Designing a Minibinder Against a Pseudodesulfovibrio RNA-Binding Protein

What does a small protein need in order to hold this target? The target is an RNA-binding protein from a Pseudodesulfovibrio species, and the chain used here may be only one of its domains. The binder is a 94-residue helical minibinder.

Target sequence: MPIPRIAISIRQPWAALVVLGLKDIENRTWKIPQRRIGWRVLIHAGKEIDANALSHARQPLNQAAADLATAKGIAPETYWRLARRWPQAFELGAIVGSVVLLGCTEGSISPWANQTPGIRHWRLVSALPLDKVRPCAGALGFFDPNKPPRFAERQGALV

Starting binder sequence: GERALIRKLGKLVEKNEKDKYKVRVLIIAVSIIAKNDLTDDQIEEIAKIIRKLDDGAKPSEVVKDLIKFLEKHGIKVDPNDPNYKAMMNLYKEQ

The two are predicted to dock like this:
């Protein structure tokens, strides 16, 4: 698999859950571009933590633990030990890992899927956390963390 | 190639999302492809194994073939990897 060159930003703690393989759906109002399906992409953790994250994450984490215990043989105690260490482990403003973009649907049955009409469910698989995170600025949509920001009138418009 | 097969597997996951055992097998196959530097011949072997699901094979039988593929090619899998544990759980189910 080629070295990933393209990133997408996700707020913490969701970025950590994604790269640890605990959150398999990213909820967006727009589809994965067709050319990106099957690609490994970098996960950039944004500078801000989602203020309501702990209360929202605990419900999907409980379901994810049950699913993991049933499907993958992971003990729930291992999962809860990881969850108790999260506030100290959140990196911000950095690339924290990578995933493969497997597909984009509506109506996913994952406990991580937001069921609001119009929400697209990006299935994320093959998560790989980085041992050493890579500080970088984020951007909207997909971006190349190795390139300087393009001049504003050329963002996404170059033909 | 690798990305072409991953895209086909992704379409199968989308098509079969309500069949959780098929989905688990498909995601296991994607992880094998995406975490290892496989040759084109090895990728084609995985594609043939996965096509057995279209022919009506049980997910447990397909997982058995994936385990044999890993052993045949000396591909080591972390026993703590959730996908490995899921593979072994599917292998045990009838």
């Amino acid at each position: 698999m080629p070295i990933p060159r393209i990133a997408i930003s996700i707020r913490q703690p969701w970025a950590a859950l994604v790269v640890l393989g605990l959150k398999d759906i990213e909820n967006r109002t727009w589809k994965i571009p067709q050319r990106r399906i099957g690609w490994r992409v970098l996960i950039h953790a944004g500078k801000e933590i989602d203020a309501n994250a702990l209360s929202h994450a605990r419900q999907p984490l409980n379901q994810a633990a049950a699913d993991l215990a049933t499907a993958k043989g992971i003990a729930p105690e291992t999962y809860w030990r990881l969850a108790r260490r999260w506030p100290q482990a959140f990196e911000l403003g950095a690339i924290v890992g990578s995933v493969v973009l497997l597909g984009c649907t509506e109506g996913s049955i994952s406990p991580w899927a937001n069921q609001t009409p119009g929400i697209r469910h990006w299935r994320l698989v093959s998560a790989l956390p980085l041992d050493k995170v890579r500080p970088c600025a984020g951007a909207l949509g997909f971006f190349d963390p190795n390139k300087p920001p393009r001049f504003a009138e050329r963002q996404g418009a170059l033909v | 190639g690798e990305r072409a097969l991953i895209r086909k597997l992704g379409k199968l996951v989308e098509k079969n999302e309500k069949d959780k055992y098929k989905v688990r097998v498909l995601i296991i196959a994607v992880s094998i492809i995406a975490k290892n530097d496989l040759t084109d011949d090895q990728i084609e072997e995985i594609a043939k194994i996965i096509r057995k699901l279209d022919d009506g094979a049980k997910p447990s039988e397909v997982v058995k073939d994936l385990i044999k593929f890993l052993e045949k090619h000396g591909i080591k899998v972390d026993p703590n990897d959730p996908n490995y544990k899921a593979m072994m759980n599917l292998y045990k189910e009838q």

The site mixes several surfaces. Target strands supply Gly38, Trp39, Leu102, Thr105 and Arg123; loops supply Met1, Ile37, Ser108, Ile109 and Ser126; helices supply Leu20, Ala71, Lys72 and Thr78. The binder meets them mainly with helices 1, 2 and 5. All structures here are modelled, and every effect on binding is read from a computed interface score, not from an experiment. Each variant is compared with the running best, which changes only when a variant beats it.

1. Problem: What happens with lysine in place of Arg7, isoleucine in place of Pro82 and alanine in place of Asn89? On the binder, Arg7 (helix 1) packs against target Ile37 and its side chain hydrogen-bonds to the backbone of Arg35 and Ile37. Pro82 (helix 5) lies on Lys72 and Ile74, and Asn89 makes only slight contacts nearby.
Solution: Computed binding goes up, and this variant becomes the running best. Lys7 keeps Ile37 but loses the hydrogen bonds, while Ile82 reaches Gly21, Leu68 and Ile74. The greasy contacts at 82 probably help, though the three swaps are not separated.

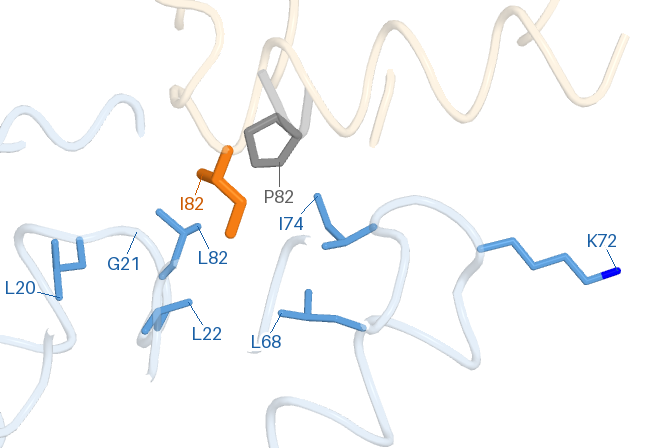
Isoleucine in place of Pro82 (old side chain gray, new one orange), with target residues including Gly21, Leu68 and Ile74 in blue. Each close-up shows one of several predicted models, with close polar atoms joined by dashes; the text counts only contacts that most of the models share.

2. Problem: Can helix 5 use an aromatic ring? Take phenylalanine in place of Ile82, histidine in place of Asn83 and threonine in place of Lys7. Ile82 covers target Gly21, Leu68 and Ile74, Asn83 grazes Ser126, and Lys7 packs on Ile37.
Solution: The variant is predicted to impair binding, so the running best stays. His83 gains a hydrogen bond to the backbone of Ser126, and Phe82 adds Leu22 but gives up Ile74. Thr7 touches nothing steadily, perhaps because it is too short to reach Ile37.

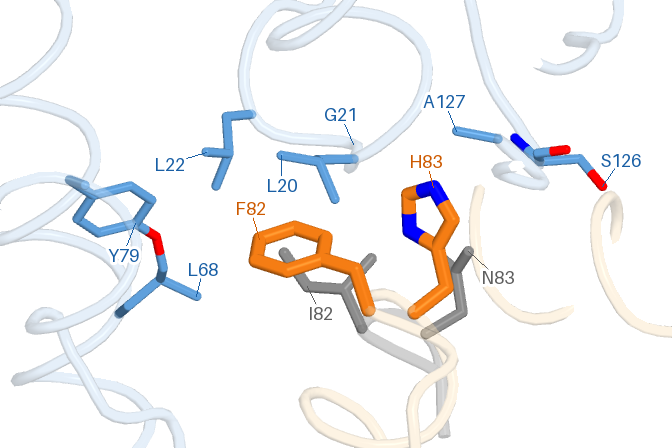
Phenylalanine in place of Ile82 and histidine in place of Asn83, with target residues including Gly21, Leu22, Leu68 and Ser126.

3. Problem: Would more nonpolar side chains help? Try leucine in place of Glu2, isoleucine in place of Tyr21 and methionine in place of Ile82. Glu2 packs on target Met1, Tyr21 has no steady contact, and Ile82 sits on Gly21, Leu68 and Ile74.
Solution: Computed binding goes down by a wide margin, and the running best is kept. The model cannot place this variant reliably, so no new contacts can be read. Losing the charge at position 2 may matter, but the swaps came together.

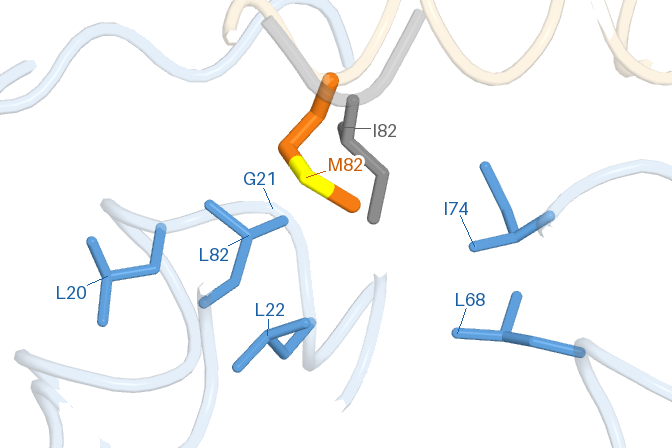
Methionine in place of Ile82, laid onto the earlier design's pose, with target residues including Gly21, Leu68 and Ile74.

4. Problem: Is there room for bulk in the middle of helix 1? Consider tryptophan in place of Val13, leucine in place of Tyr21 and phenylalanine in place of Asp37. Val13 packs on target Leu102 and Arg123, Tyr21 touches nothing steadily, and Asp37 hydrogen-bonds to the backbone of Met1.
Solution: No; this variant is predicted to diminish binding severely, and it is dropped. Its modelled placement is too uncertain to interpret. Tryptophan is far larger than valine and phenylalanine cannot replace aspartate's hydrogen bond, so either could contribute.

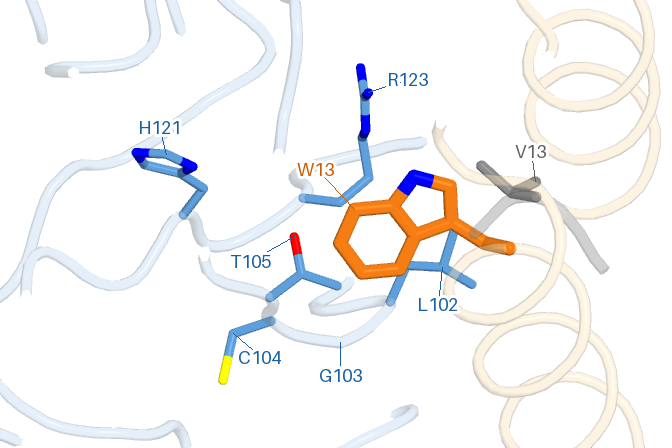
Tryptophan in place of Val13, with target residues including Leu102, Thr105 and Arg123.

5. Problem: If tryptophan is a big step, what about a small one? Put isoleucine in place of both Val13 and Glu14, and valine in place of Asn80. Val13 lies on target Leu102 and Arg123, Glu14 packs on Thr105, and Asn80 has no steady contact.
Solution: Computed binding again goes down heavily, leaving the running best unchanged. With no dependable pose, the contacts cannot explain why. One suspicion is the loss of negative charge at position 14.

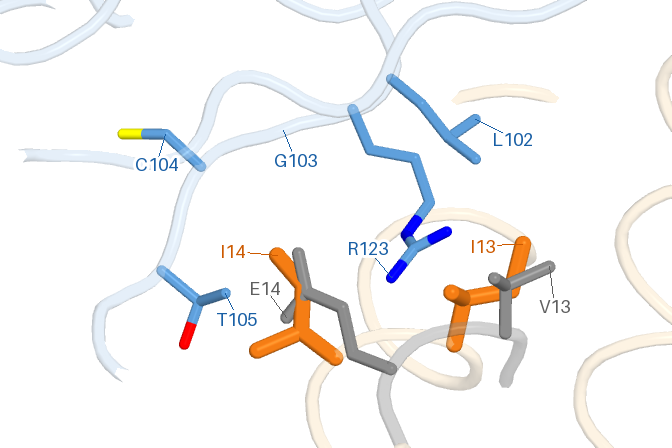
Isoleucine in place of Val13 and of Glu14, with target residues including Leu102, Thr105 and Arg123.

6. Problem: Does isoleucine in place of Val13 fare better in other company, with tryptophan in place of Lys35 and glutamine in place of Lys85? Val13 holds its place on Leu102 and Arg123. Lys35 packs on target Ser126 and Leu128 and hydrogen-bonds to the backbone of Ala127; Lys85 brushes Gly73 and Ile74.
Solution: It does not: the variant is predicted to impair binding badly and is set aside. The pose is again unreliable. Tryptophan lacks lysine's charge, which may cost the contact with Ala127, but no single swap can be blamed.

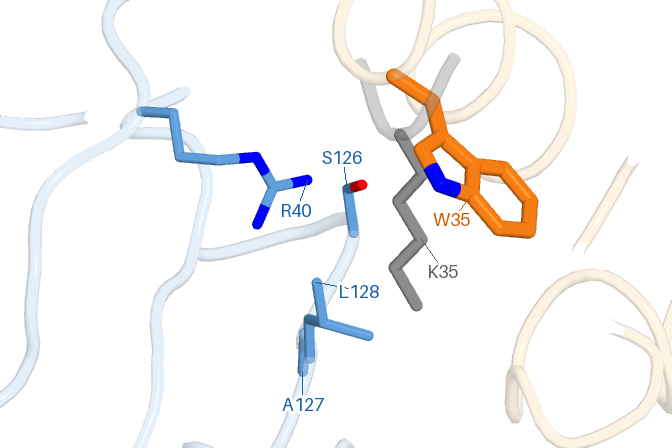
Tryptophan in place of Lys35, with target residues Arg40, Ser126, Ala127 and Leu128.

7. Problem: How much rests on one loop residue? Here serine in place of Glu17 is the only swap. Glu17 forms a salt bridge with target Arg123, hydrogen-bonds to Ser108 and to the backbone of Ile109, and packs on both of those residues.
Solution: A great deal, it seems. Computed binding goes down sharply from this swap alone, and the running best survives. No trustworthy pose emerges, but serine is short and uncharged, so it cannot form the salt bridge.

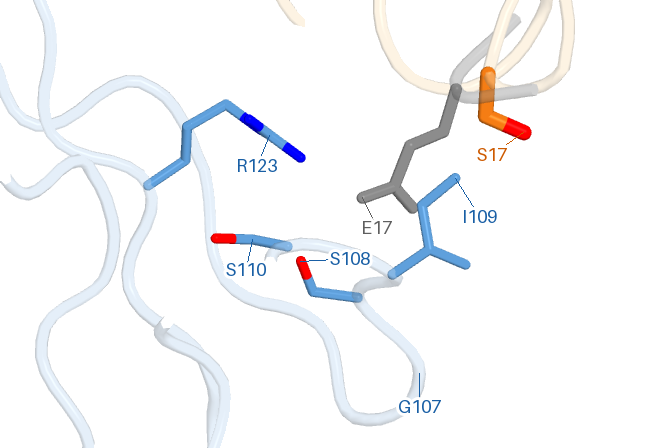
Serine in place of Glu17, laid onto the earlier design's pose, with target residues including Ser108, Ile109 and Arg123.

8. Problem: What should face the target's tryptophan? The single swap is isoleucine in place of Arg3, which packs on target Gly38 and Trp39.
Solution: The swap is predicted to boost binding, and the variant becomes the running best. Ile3 keeps both contacts, and neighboring Ile6 now packs on Gly38 too. A nonpolar side chain probably suits Trp39 better than a charged one.

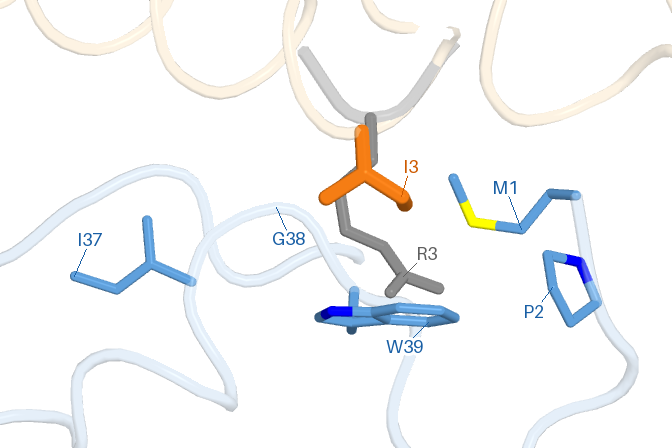
Isoleucine in place of Arg3, with target residues Met1, Pro2, Ile37, Gly38 and Trp39.

9. Problem: Does the sign of the charge matter at position 14? Test lysine in place of Glu14, alone. Glu14 packs on target Thr105.
Solution: It appears to matter greatly: computed binding goes down by a large amount, and the swap is rejected. The model offers no firm pose. Reversing the charge is the likeliest cause, though contact with Thr105 alone does not explain so large a loss.

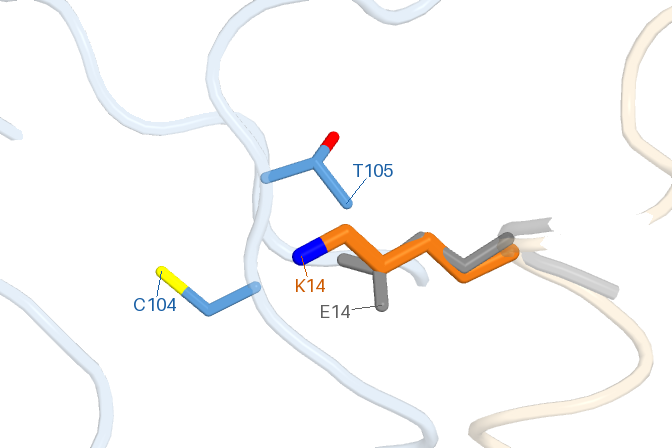
Lysine in place of Glu14, laid onto the earlier design's pose, with target residues Cys104 and Thr105.

10. Problem: Can flexible methionine serve on helix 1? Place methionine in place of Ile3 and of Lys7, plus valine in place of Ala34. Ile3 packs on target Gly38 and Trp39, Lys7 on Ile37, and Ala34 on Met1.
Solution: This variant is predicted to diminish binding strongly, so nothing carries forward. Its position on the target is unresolved. Valine is bulkier than alanine and may crowd Met1, but the trio cannot be untangled.

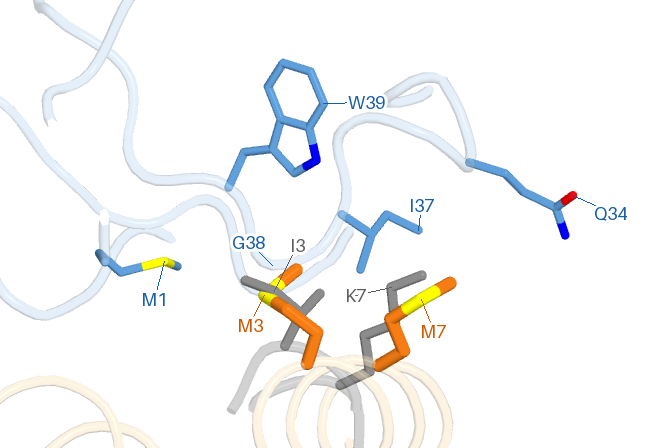
Methionine in place of Ile3 and of Lys7, with target residues Met1, Gln34, Ile37, Gly38 and Trp39.

11. Problem: What if arginine returns in place of Lys7, alongside valine in place of Ile6 and glutamine in place of Arg24? Lys7 packs on target Ile37 and Ile6 on Gly38. Arg24 packs on Lys72 and hydrogen-bonds to the backbone of Ala71 and Lys72.
Solution: Computed binding goes down steeply, and the running best remains. Arg7 does recover hydrogen bonds to the backbone of Arg35 and Ile37, and Val6 still meets Gly38. Gln24, however, only grazes Ala71; being shorter than arginine, it may fall out of reach.

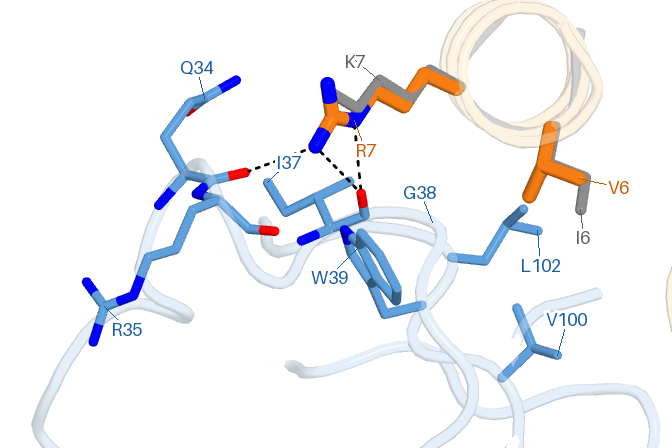
Arginine in place of Lys7 and valine in place of Ile6, with target residues including Arg35, Ile37, Gly38 and Trp39.

12. Problem: Try lysine in place of Ile3, methionine in place of Lys18 and valine in place of Lys20. Does position 3 tolerate charge? Ile3 packs on target Gly38 and Trp39, Lys18 skims Ile109, and Lys20 has no steady contact.
Solution: The variant is predicted to impair binding by a large margin and is discarded. Its pose is not dependable. A charge beside Trp39 may hurt, but the other two swaps cloud the answer.

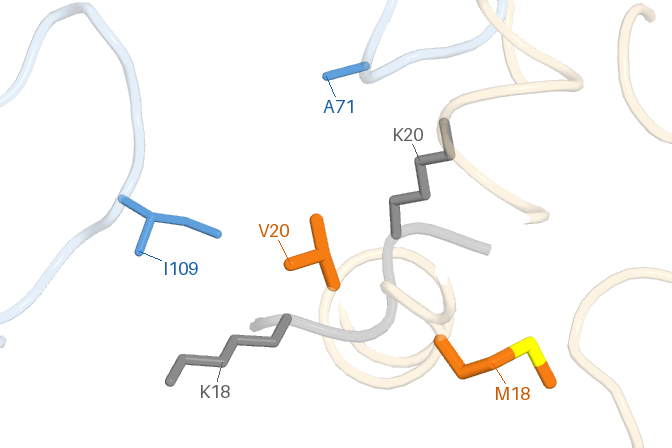
Methionine in place of Lys18 and valine in place of Lys20, laid onto the earlier design's pose, with target residues Ala71 and Ile109.

13. Problem: Now tyrosine in place of Glu2, histidine in place of Lys20 and serine in place of Ile27. Glu2 packs on target Met1 and hydrogen-bonds to its backbone, Lys20 touches nothing steadily, and Ile27 packs on Val125. Which counts most?
Solution: Computed binding goes down, and the running best holds, but the swaps cannot be ranked. Tyr2 still packs on Met1 without the hydrogen bond, and His20 gains Ile109. Ser27 hardly meets Val125, as expected of a small polar side chain.

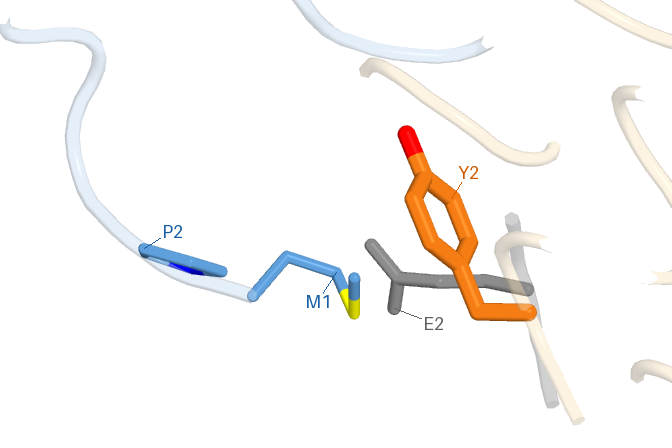
Tyrosine in place of Glu2, with target residues Met1 and Pro2.

14. Problem: Can position 24 be shortened further? Use threonine in place of Arg24, with tyrosine in place of Gly10 and leucine in place of Lys20. Arg24 packs on target Lys72 and hydrogen-bonds to the backbone of Ala71 and Lys72; Gly10 lightly touches Leu102, and Lys20 has no steady contact.
Solution: The variant is predicted to diminish binding markedly and is not kept. No clear pose results. Threonine is too short to replace arginine, and tyrosine is much larger than glycine; either may contribute.

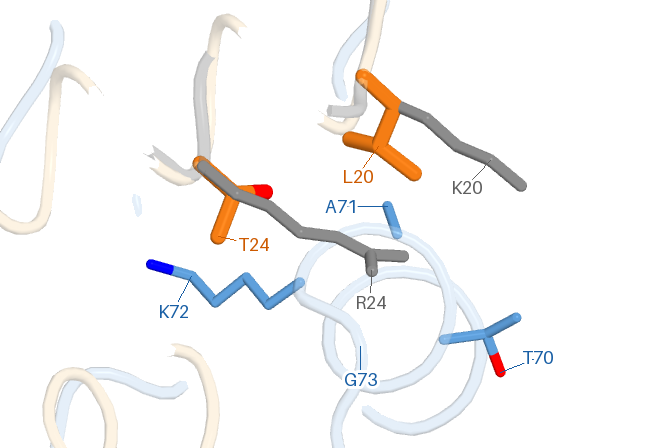
Threonine in place of Arg24 and leucine in place of Lys20, laid onto the earlier design's pose, with target residues Thr70, Ala71, Lys72 and Gly73.

15. Problem: Does arginine in place of Lys7 work with different partners, aspartate in place of Asn83 and isoleucine in place of Lys85? Lys7 packs on target Ile37, while Asn83 and Lys85 make faint contacts with Ser126 and Thr78.
Solution: Yes: computed binding goes up, and this is the new running best. Arg7 hydrogen-bonds to the backbone of Gln34 and Ile37, Ile85 packs on Ile74 and Thr78, and Asp83 still makes only light contacts. The added nonpolar contact at 85 plausibly helps, but credit is shared.

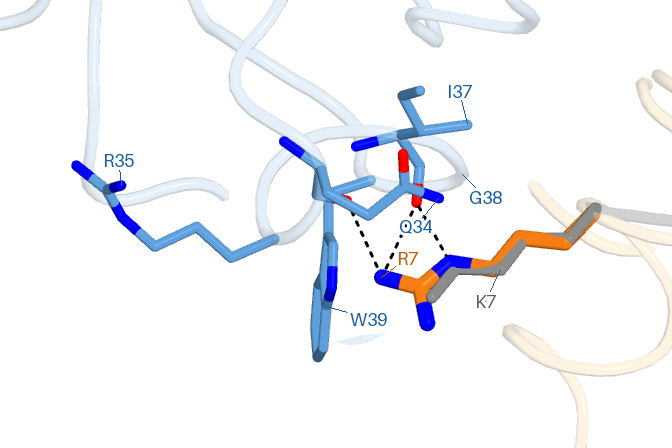
Arginine in place of Lys7, with target residues Gln34, Arg35, Ile37, Gly38 and Trp39.

16. Problem: What does lysine in place of Ile3 do by itself? Ile3 packs on target Trp39.
Solution: The swap is predicted to impair binding, and the running best stands. Lys3 still packs on Trp39, but Glu2 loses its hydrogen bond to the backbone of Met1 and Ala34 no longer packs there. A charged side chain probably suits this nonpolar spot less well.

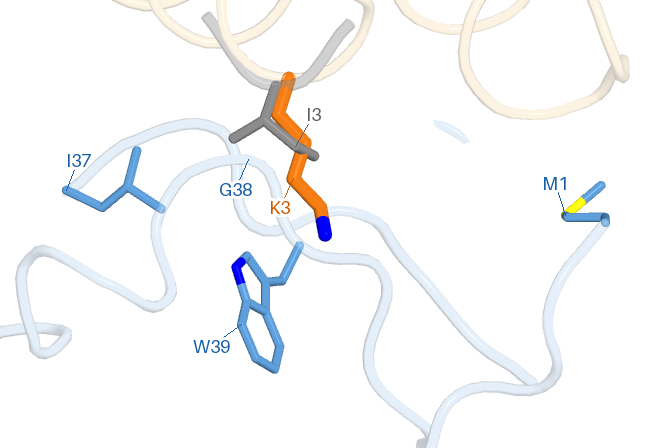
Lysine in place of Ile3, with target residues Met1, Ile37, Gly38 and Trp39.

The overall best is therefore the variant from problem 15. It differs from the start by Ile3, Ile82, Asp83, Ile85 and Ala89, has Arg7 as the start did, and is predicted to bind far better than the start.

Final binder sequence: GEIALIRKLGKLVEKNEKDKYKVRVLIIAVSIIAKNDLTDDQIEEIAKIIRKLDDGAKPSEVVKDLIKFLEKHGIKVDPNDIDYIAMMALYKEQ

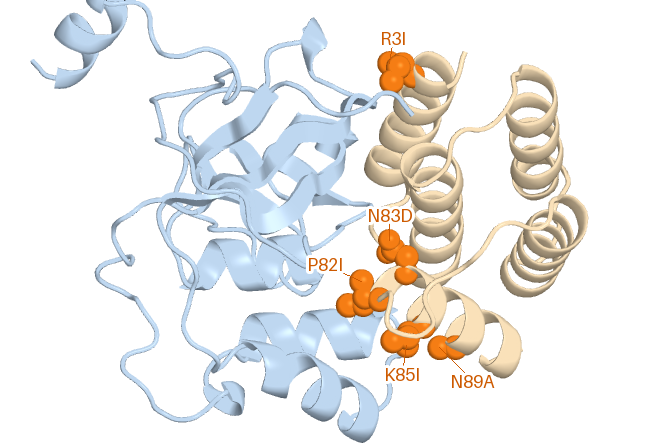
The whole final complex, target pale blue and binder pale orange, with side chains that differ from the start as orange spheres.

What, then, does this target want from a binder? The clearest answers come from swaps made alone. The predictions favor a nonpolar isoleucine at position 3, against Trp39, over arginine or lysine. They favor glutamate at 17, where it pairs with Arg123 and meets Ser108 and Ile109, and glutamate rather than lysine at 14.

Other lessons are more tentative, because swaps came together. Isoleucine at 82 and 85 appears in improved variants, covering the patch around Gly21, Ile74 and Thr78; phenylalanine and methionine at 82 appear only in losing ones. Val13, Arg24, Ile27 and Lys35 are best left alone, since every variant that changes them is predicted to lose. The same holds for Glu2 and Asp37, whose side chains hydrogen-bond to the backbone of Met1. Position 7 stays open between arginine and lysine, as arginine appears in both winning and losing company.

What to avoid, on these predictions, is charge facing Trp39, loss of the acids at 14 and 17, and extra bulk near Leu102.